Shaping a nanobody to a glucitol/sorbitol transporter subunit

The surface covered by the binder ran across several strands, a stretch of helix and the surrounding loops, with hydrophobic side chains bordered by polar and charged ones. It belonged to subunit IIA of the PTS glucitol/sorbitol transporter from an unclassified Ligilactobacillus, and the binder was a nanobody of 118 residues. All structures and outcomes described here came from computed models and their interfaces, and none was measured.

The target sequence was: MKAVVKEIGSDALQQGDPFLVLFEEDAAPMLRQVAVLQQFIDRTPVTLQAGKQIMIGDQEYTITFIGPVANENLITIGHTVLVFDDVPAEPRHNGIYLTPKRIPRIEPGMTITYGEE

The starting nanobody, numbered sequentially along its chain, was: QVKLEESGGGLVQAGGSLRLSCAASGRTDSISAMGWFRQTPGKERELVAAISPRRGSTHYADSVKGRFTISRDNAKSTVYLQMNSLKPEDTAVYYCAAYDTFDSKEYWGPGTQVTVSS

Predicted starting complex, target first:
Amino acid sequence: MKAVVKEIGSDALQQGDPFLVLFEEDAAPMLRQVAVLQQFIDRTPVTLQAGKQIMIGDQEYTITFIGPVANENLITIGHTVLVFDDVPAEPRHNGIYLTPKRIPRIEPGMTITYGEE
Amino acid sequence: QVKLEESGGGLVQAGGSLRLSCAASGRTDSISAMGWFRQTPGKERELVAAISPRRGSTHYADSVKGRFTISRDNAKSTVYLQMNSLKPEDTAVYYCAAYDTFDSKEYWGPGTQVTVSS
């Protein structure tokens, strides 16, 4: 699955928050300010799991944990929460936890690739 | 497991003011967006105002800009909508909504009626 970043909400990159919330461009108006809006250019389904990769532009991340609804929500509604931090005792249900713990550089026109092997 | 409760609705004359409150309870520390929607019979709900609870950034529908102000009190997990210069067209049921990044769900309050008489 591959998407292009179309819009970045004014609050999508919050100071101190180690995560990004992503939606497709039809996201509800309340969510647009706090989310990165993506448009999928390749919707070939993938099954994400620990050890697989997510690319944000040329920035490579490895999945350390994936929440129980993350695959379904990504595939069906294009919604995900990318977490650039350690996996807590009670992980987010729609979270994809990633290493390294570095918040990516993100800008309109970048490609996001889910499940690159 | 977020619960929202609205208050402050009622009947007011055109040109008047009301302040709506939305108290959030349960798991509130992962709420990343909150907002007010309104709905008149036979129409879809429309966004009125939104706020990021942690960052404080706000967004308004064009029809309410300059008249309505959304704000927050994080200590009380409460969001407010100050509605000034009310018009009969503002008559609607006002719903509070929240998005929780923990479970990726939207939560809605039961709604509060605002009626603006001319």

At the outset, the binder's framework residues F37 and L47 lay against the target's M30 and P29, respectively. CDR2 faced target residues D11, Q14, D17 and Q33, while CDR3 reached V21, F23, L31, H79 and the loop from E90 to N94. Each round mutated the best design so far and was compared with it.

With H59S+D103T introduced, the predicted affinity of the binder for the target rose. In CDR2, H59 had packed and hydrogen bonded against the target's Q33, which serine only grazed. Position 103 in CDR3 stayed at the margin of the target's H93 but shed its negative charge. Elsewhere, the binder's Y99 gained packing with H79 and its E106 with M30, while S104 lost a hydrogen bond to H79. Neither mutation could be credited alone, and both were carried forward.

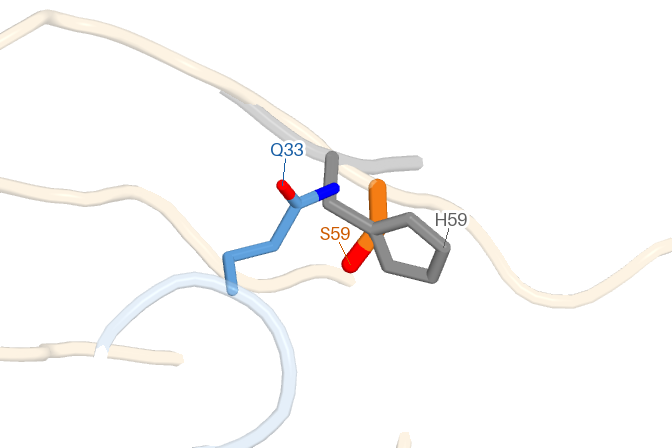
H59S beside the target's Q33, with the old side chain in gray, the new one in orange and target residues in blue. Here and below, any dashes link polar atoms that lie close in one sampled model; the text follows the consensus of the predictions, so the two can differ.

In the R54K variant, the binder's modelled hold on the target was about the same. Arginine at this CDR2 position had packed against the target's Q14 and formed a salt bridge with D17. Lysine kept the bridge without the packing, suggesting that either positive side chain suited this acidic neighbour. R54 was retained.

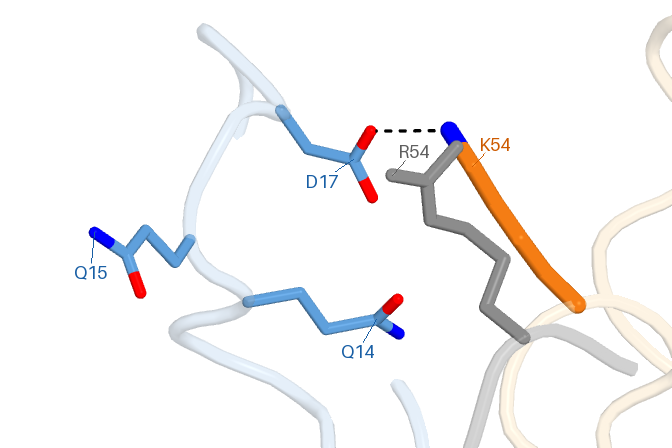
R54K with the target's Q14, Q15 and D17.

In terms of predicted binding, F102L made the binder far inferior to the best design so far. The CDR3 phenylalanine had rested on the target's E90, R92 and H93, with a hydrogen bond between its backbone and that of H93. The leucine variant could not be placed reliably on the target, perhaps because this design depended on the broad ring to seat the loop. It was set aside.

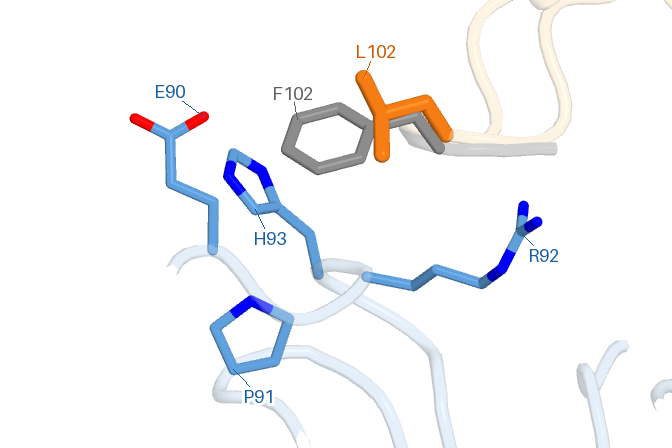
F102L beside target residues E90, P91, R92 and H93.

The expected affinity of the S57A+S104G variant sank far below that of the best design so far. S57 in CDR2 had hydrogen bonded to the target's D11, and S104 in CDR3 had packed and hydrogen bonded against N94. Both hydroxyl groups were removed, and no dependable complex emerged. Either loss could have been responsible, and both serines stayed.

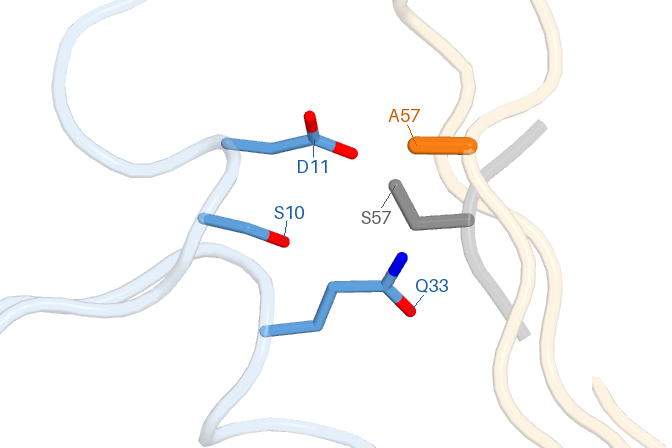
S57A with the target's S10, D11 and Q33.

The pair S52A+S104N also seemed highly unfavorable to binding in the model. S52 in CDR2 had supplied another hydrogen bond to the target's D11, which an alanine side chain cannot make. Asparagine at 104 remained polar but demanded more room than serine beside the target's N94. The binding pose again became uncertain, and the pair was dropped without the two effects being separated.

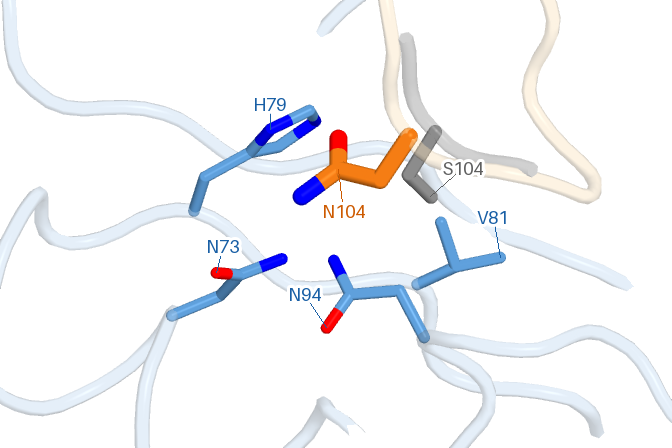
S104N, laid onto the earlier design's pose, with target residues N73, H79, V81 and N94.

With A33V+R54K introduced, the computed affinity held roughly steady. The binder's A33 in CDR1 had only skimmed the target's M30, L31 and V34, whereas valine packed against M30 and V34. However, the binder's A50 and E106 lost their packing on M30, and K54 now scarcely reached D17, although S59 gained a hydrogen bond to the target's Q33. Gains and losses may have cancelled, and neither mutation was adopted.

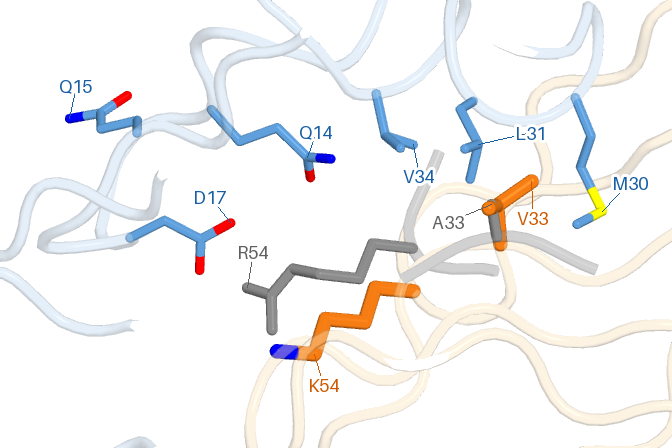
A33V and R54K with the target's Q14, Q15, D17, M30, L31 and V34.

In the Y99V variant, the binder's predicted hold was much weaker. The CDR3 tyrosine had packed against the target's V21, L31 and H79 while also hydrogen bonding to H79. Valine was hydrophobic but had neither the reach nor the hydroxyl to do the same, a plausible reason why no trustworthy pose was found. Y99 was kept.

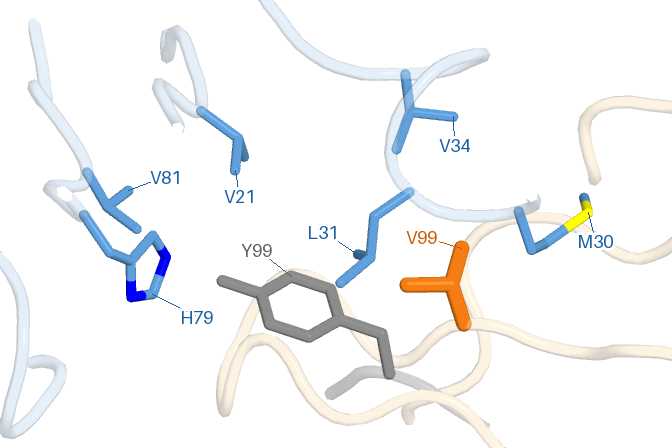
Y99V among target residues V21, M30, L31, V34, H79 and V81.

For binding the target, S32L was predicted to make the binder superior to the best design so far. Serine at this CDR1 position had made only glancing contact with the target's V34. Leucine packed against F19, V21 and V34 together, and the gain probably came from covering a hydrophobic patch that the small polar residue had left open. S32L was carried forward.

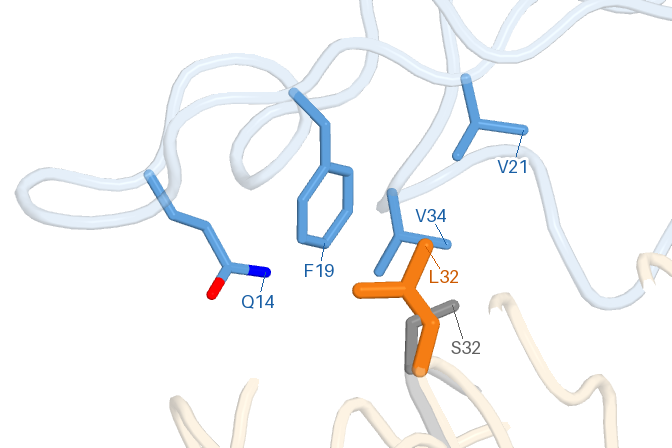
S32L with the target's Q14, F19, V21 and V34.

The modelled affinity of the D29F variant fell far below that of the best design so far. Neither residue at this CDR1 position contacted the target consistently, so the effect appeared indirect. The binder's L32 came away from F19 and V21, and its R27 lost a salt bridge with the target's E90. New contacts from R54 to F19, and backbone hydrogen bonds linking T101 to R92 and N94, evidently did not compensate. D29 may have helped to position CDR1, and it was retained.

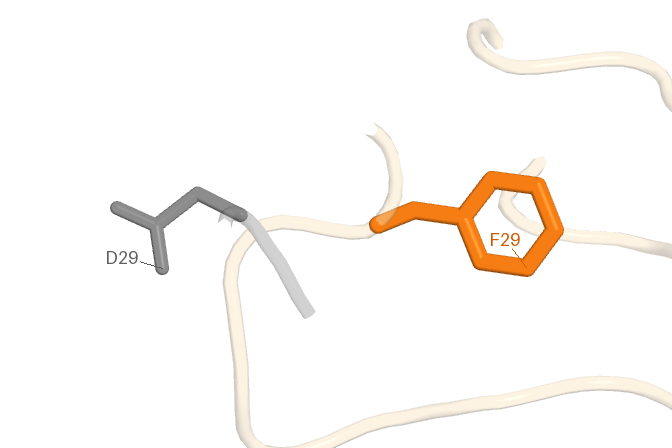
D29F, with the old binder laid onto the new pose and no target residue near enough to be drawn.

The mutation E106I appeared favorable to predicted binding. Both glutamate and isoleucine at this CDR3 position packed against the target's M30, so the contacts alone did not explain the gain. A nonpolar side chain was presumably a better neighbour for methionine than a carboxylate, which is costly to withdraw from water. E106I joined the design.

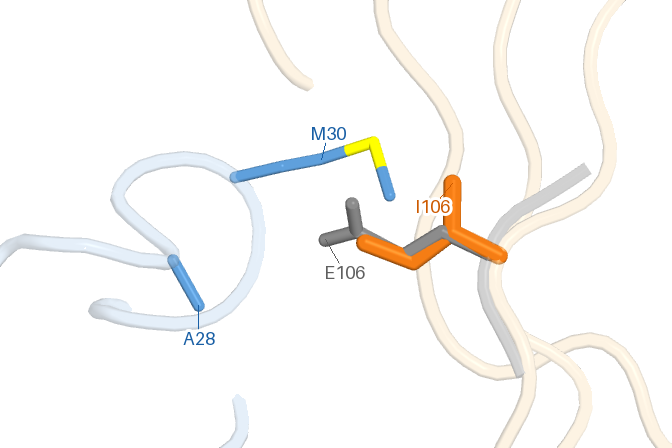
E106I beside the target's A28 and M30.

With R55Q+Y99T introduced, the predicted affinity fell steeply. R55 in CDR2 had lain against the target's D11 and Q14, and glutamine removed its positive charge. Threonine at 99 kept a hydroxyl, but on a side chain probably too short to span V21, L31 and H79. The model gave no convincing complex, and the pair was discarded. Since Y99V alone had done the same, the result said little about R55Q.

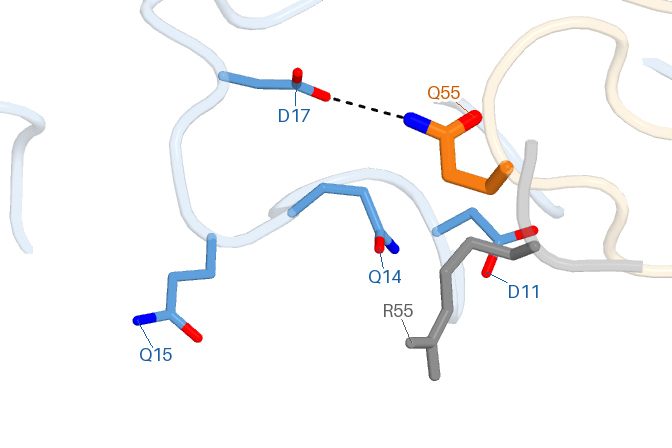
R55Q with target residues D11, Q14, Q15 and D17.

In the M34V+G35V variant, the computed hold on the target was far weaker. Both of these CDR1 positions had been in faint contact with the target's M30. The new valine at 34 made no lasting contact, while that at 35 packed against M30, and the binder's A50 lost its own packing there. The added bulk may have crowded the methionine, or the loss of the binder's M34 may have disturbed its core. Neither mutation was kept.

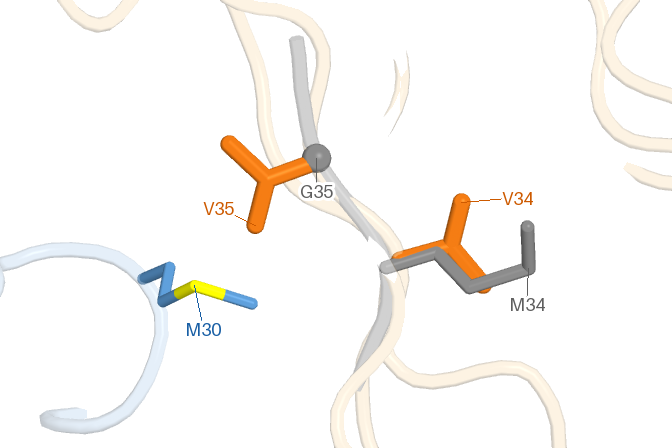
M34V and G35V with the target's M30.

In modelled binding, G35R+A98G left the binder far behind the best design so far. Arginine packed against the target's M30 and hydrogen bonded to Q33, while position 98 in CDR3 remained on the fringe of M30. Despite further new contacts, L47 lost its packing on P29 and M30, and A50 again parted from M30. This suggested that a side chain at 35 intruded on an existing fit, although a more flexible glycine at 98 could have contributed. The variant was rejected.

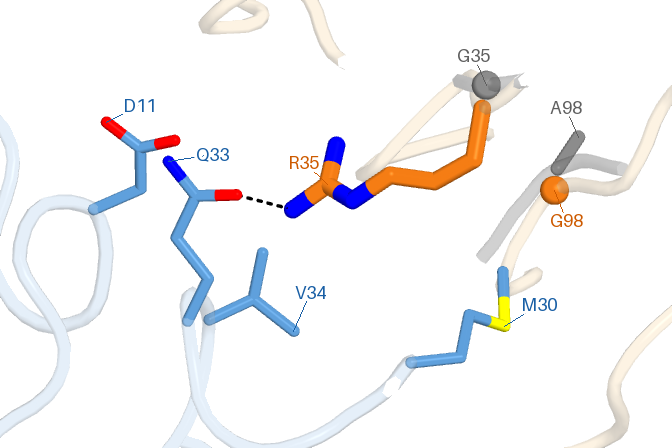
G35R and A98G, with the old binder laid onto the new pose, beside the target's D11, M30, Q33 and V34.

The expected affinity of the L32V+T58S variant stayed about level with that of the best design so far. Valine kept the target's F19 and reached Q15, but gave up V21 and V34. In CDR2, S58 formed a backbone hydrogen bond with the target's Q33, which threonine had only brushed, and R54 gained packing on Q15 and F19. These additions may have offset the smaller side chain at 32. The design was left unchanged.

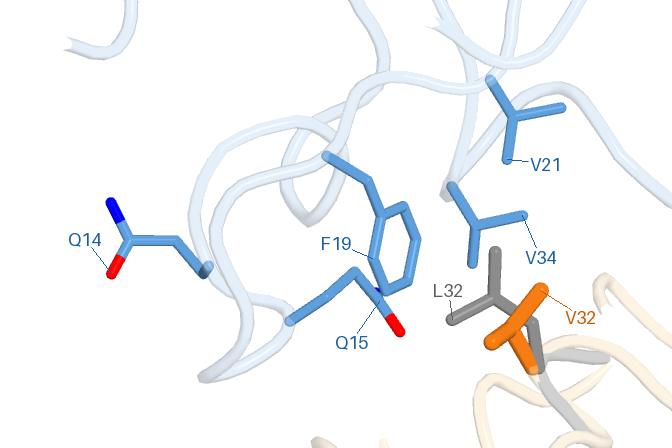
L32V with target residues Q14, Q15, F19, V21 and V34.

The pair P53W+F102L seemed, by prediction, to favor binding. Neither proline nor tryptophan at 53 in CDR2 contacted the target steadily, though nearby the binder's S52 gained packing on D11 and its A33 on V34. L102 kept the packing on E90 and the backbone bond to H93, but no longer packed against R92 or H93. The contacts did not explain why F102L, so damaging earlier, was now accommodated. P53W may have reshaped CDR2, or L32 and I106 may have steadied the complex enough to spare the ring. Both mutations were carried forward.

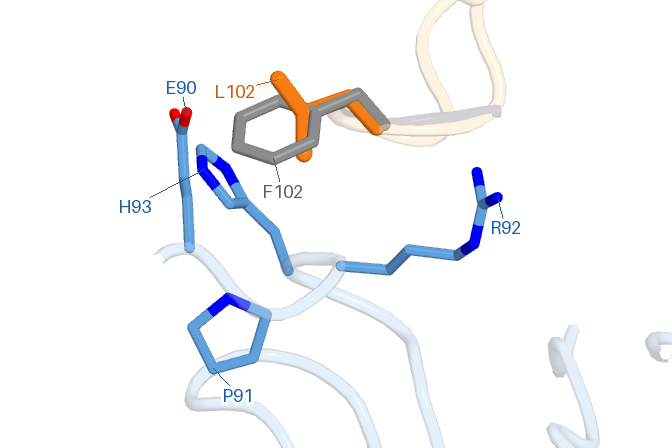
F102L, made together with P53W, beside the target's E90, P91, R92 and H93.

With L32Y+L102V introduced, the computed affinity fell. Tyrosine covered the same target residues as leucine, F19, V21 and V34, so its extra size brought no new partner. V102 preserved the backbone bond to H93 but no longer packed against E90, possibly because it was too short. The binder's R55 also lost a salt bridge with D11. The cost could not be assigned to one mutation, and both leucines remained.

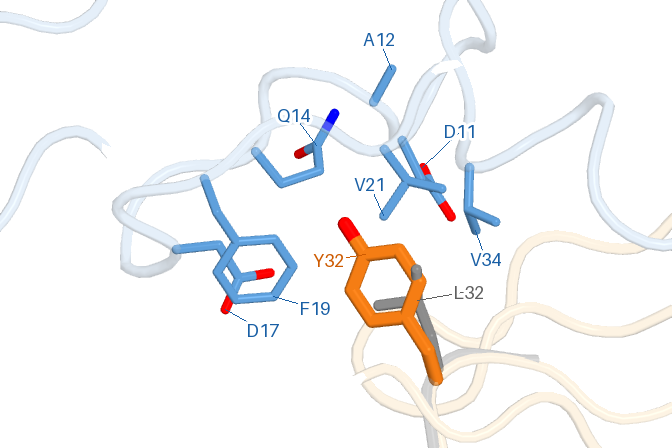
L32Y among target residues D11, A12, Q14, D17, F19, V21 and V34.

In the Y99N variant, the binder's predicted hold was much weaker. Tyrosine by now packed against the target's V21, F23, L31 and H79 and still hydrogen bonded to H79. Asparagine could offer hydrogen bonds but little hydrophobic surface, and the complex could not be modelled with confidence. As with valine and threonine, the missing ring was the likely cause, and Y99 stayed.

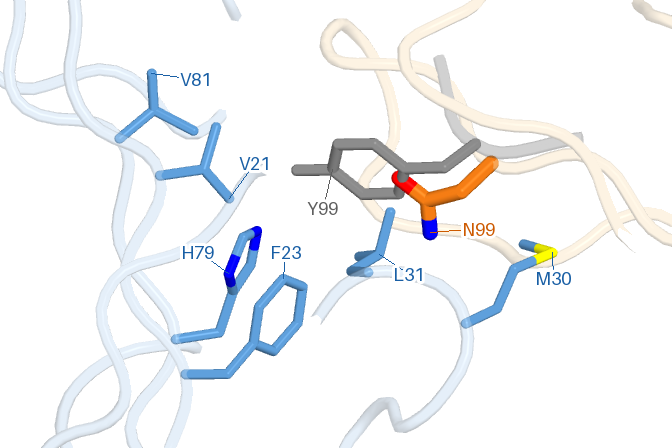
Y99N with the target's V21, F23, M30, L31, H79 and V81.

In terms of predicted binding, R54N+T103N made the binder inferior to the best design so far. N54 lost the salt bridge with the target's D17 and only grazed Q15 and D17, while R55 lost its bridge with D11. N103 gained a hydrogen bond to the target's H93, which threonine had hardly reached. Reduced positive charge beside the two aspartates was a plausible cause, though T103N was not tested alone. Neither was adopted.

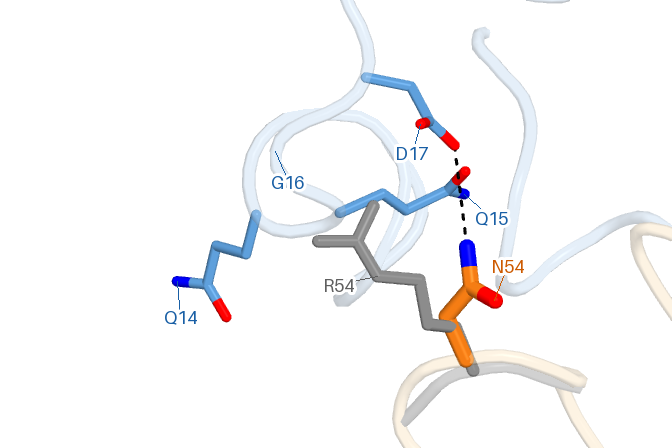
R54N with target residues Q14, Q15, G16 and D17.

The best design overall therefore carried S32L+P53W+H59S+F102L+D103T+E106I. It was predicted to bind far better than the starting nanobody, with a confidently modelled interface.

Its sequence was: QVKLEESGGGLVQAGGSLRLSCAASGRTDSILAMGWFRQTPGKERELVAAISWRRGSTSYADSVKGRFTISRDNAKSTVYLQMNSLKPEDTAVYYCAAYDTLTSKIYWGPGTQVTVSS

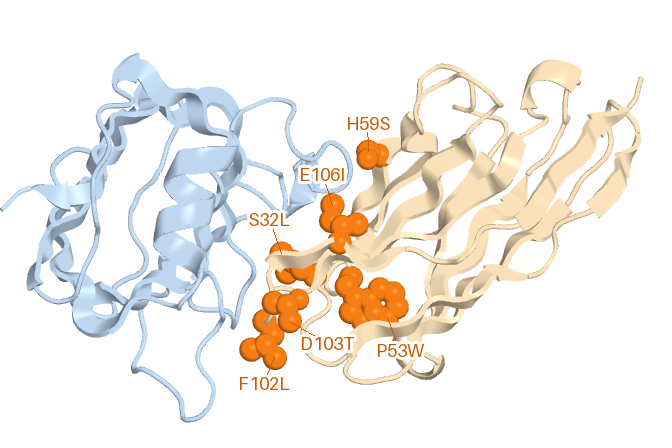
The final complex, with the target in pale blue, the binder in pale orange and side chains differing from the start as orange spheres.

Taken together, the predictions favored a binder that covered the target's hydrophobic residues with well-fitted side chains. Tyrosine at 99 spanned V21, F23, L31 and H79, and every smaller replacement lost the pose. Leucine at 32 suited F19, V21 and V34, with valine tolerated in one pairing. The target's M30 was best surrounded by the binder's F37, L47, A50, A97 and a nonpolar residue at 106, with glycine left at 35.

Around that centre, the models favored positive side chains at 54 and 55 facing the target's D17 and D11, serines at 52 and 57 bonding to D11, and serine at 104 beside N94, although the serines and R55 were changed only in pairs. Position 102 did best with a sizeable hydrophobic residue against E90 and a backbone bond to H93, leucine serving only in the later design containing W53. The predictions argued against shrinking Y99, placing phenylalanine at 29 and, less certainly, filling position 35 or removing the charge at 54. New contacts brought no predicted gain when they displaced established ones.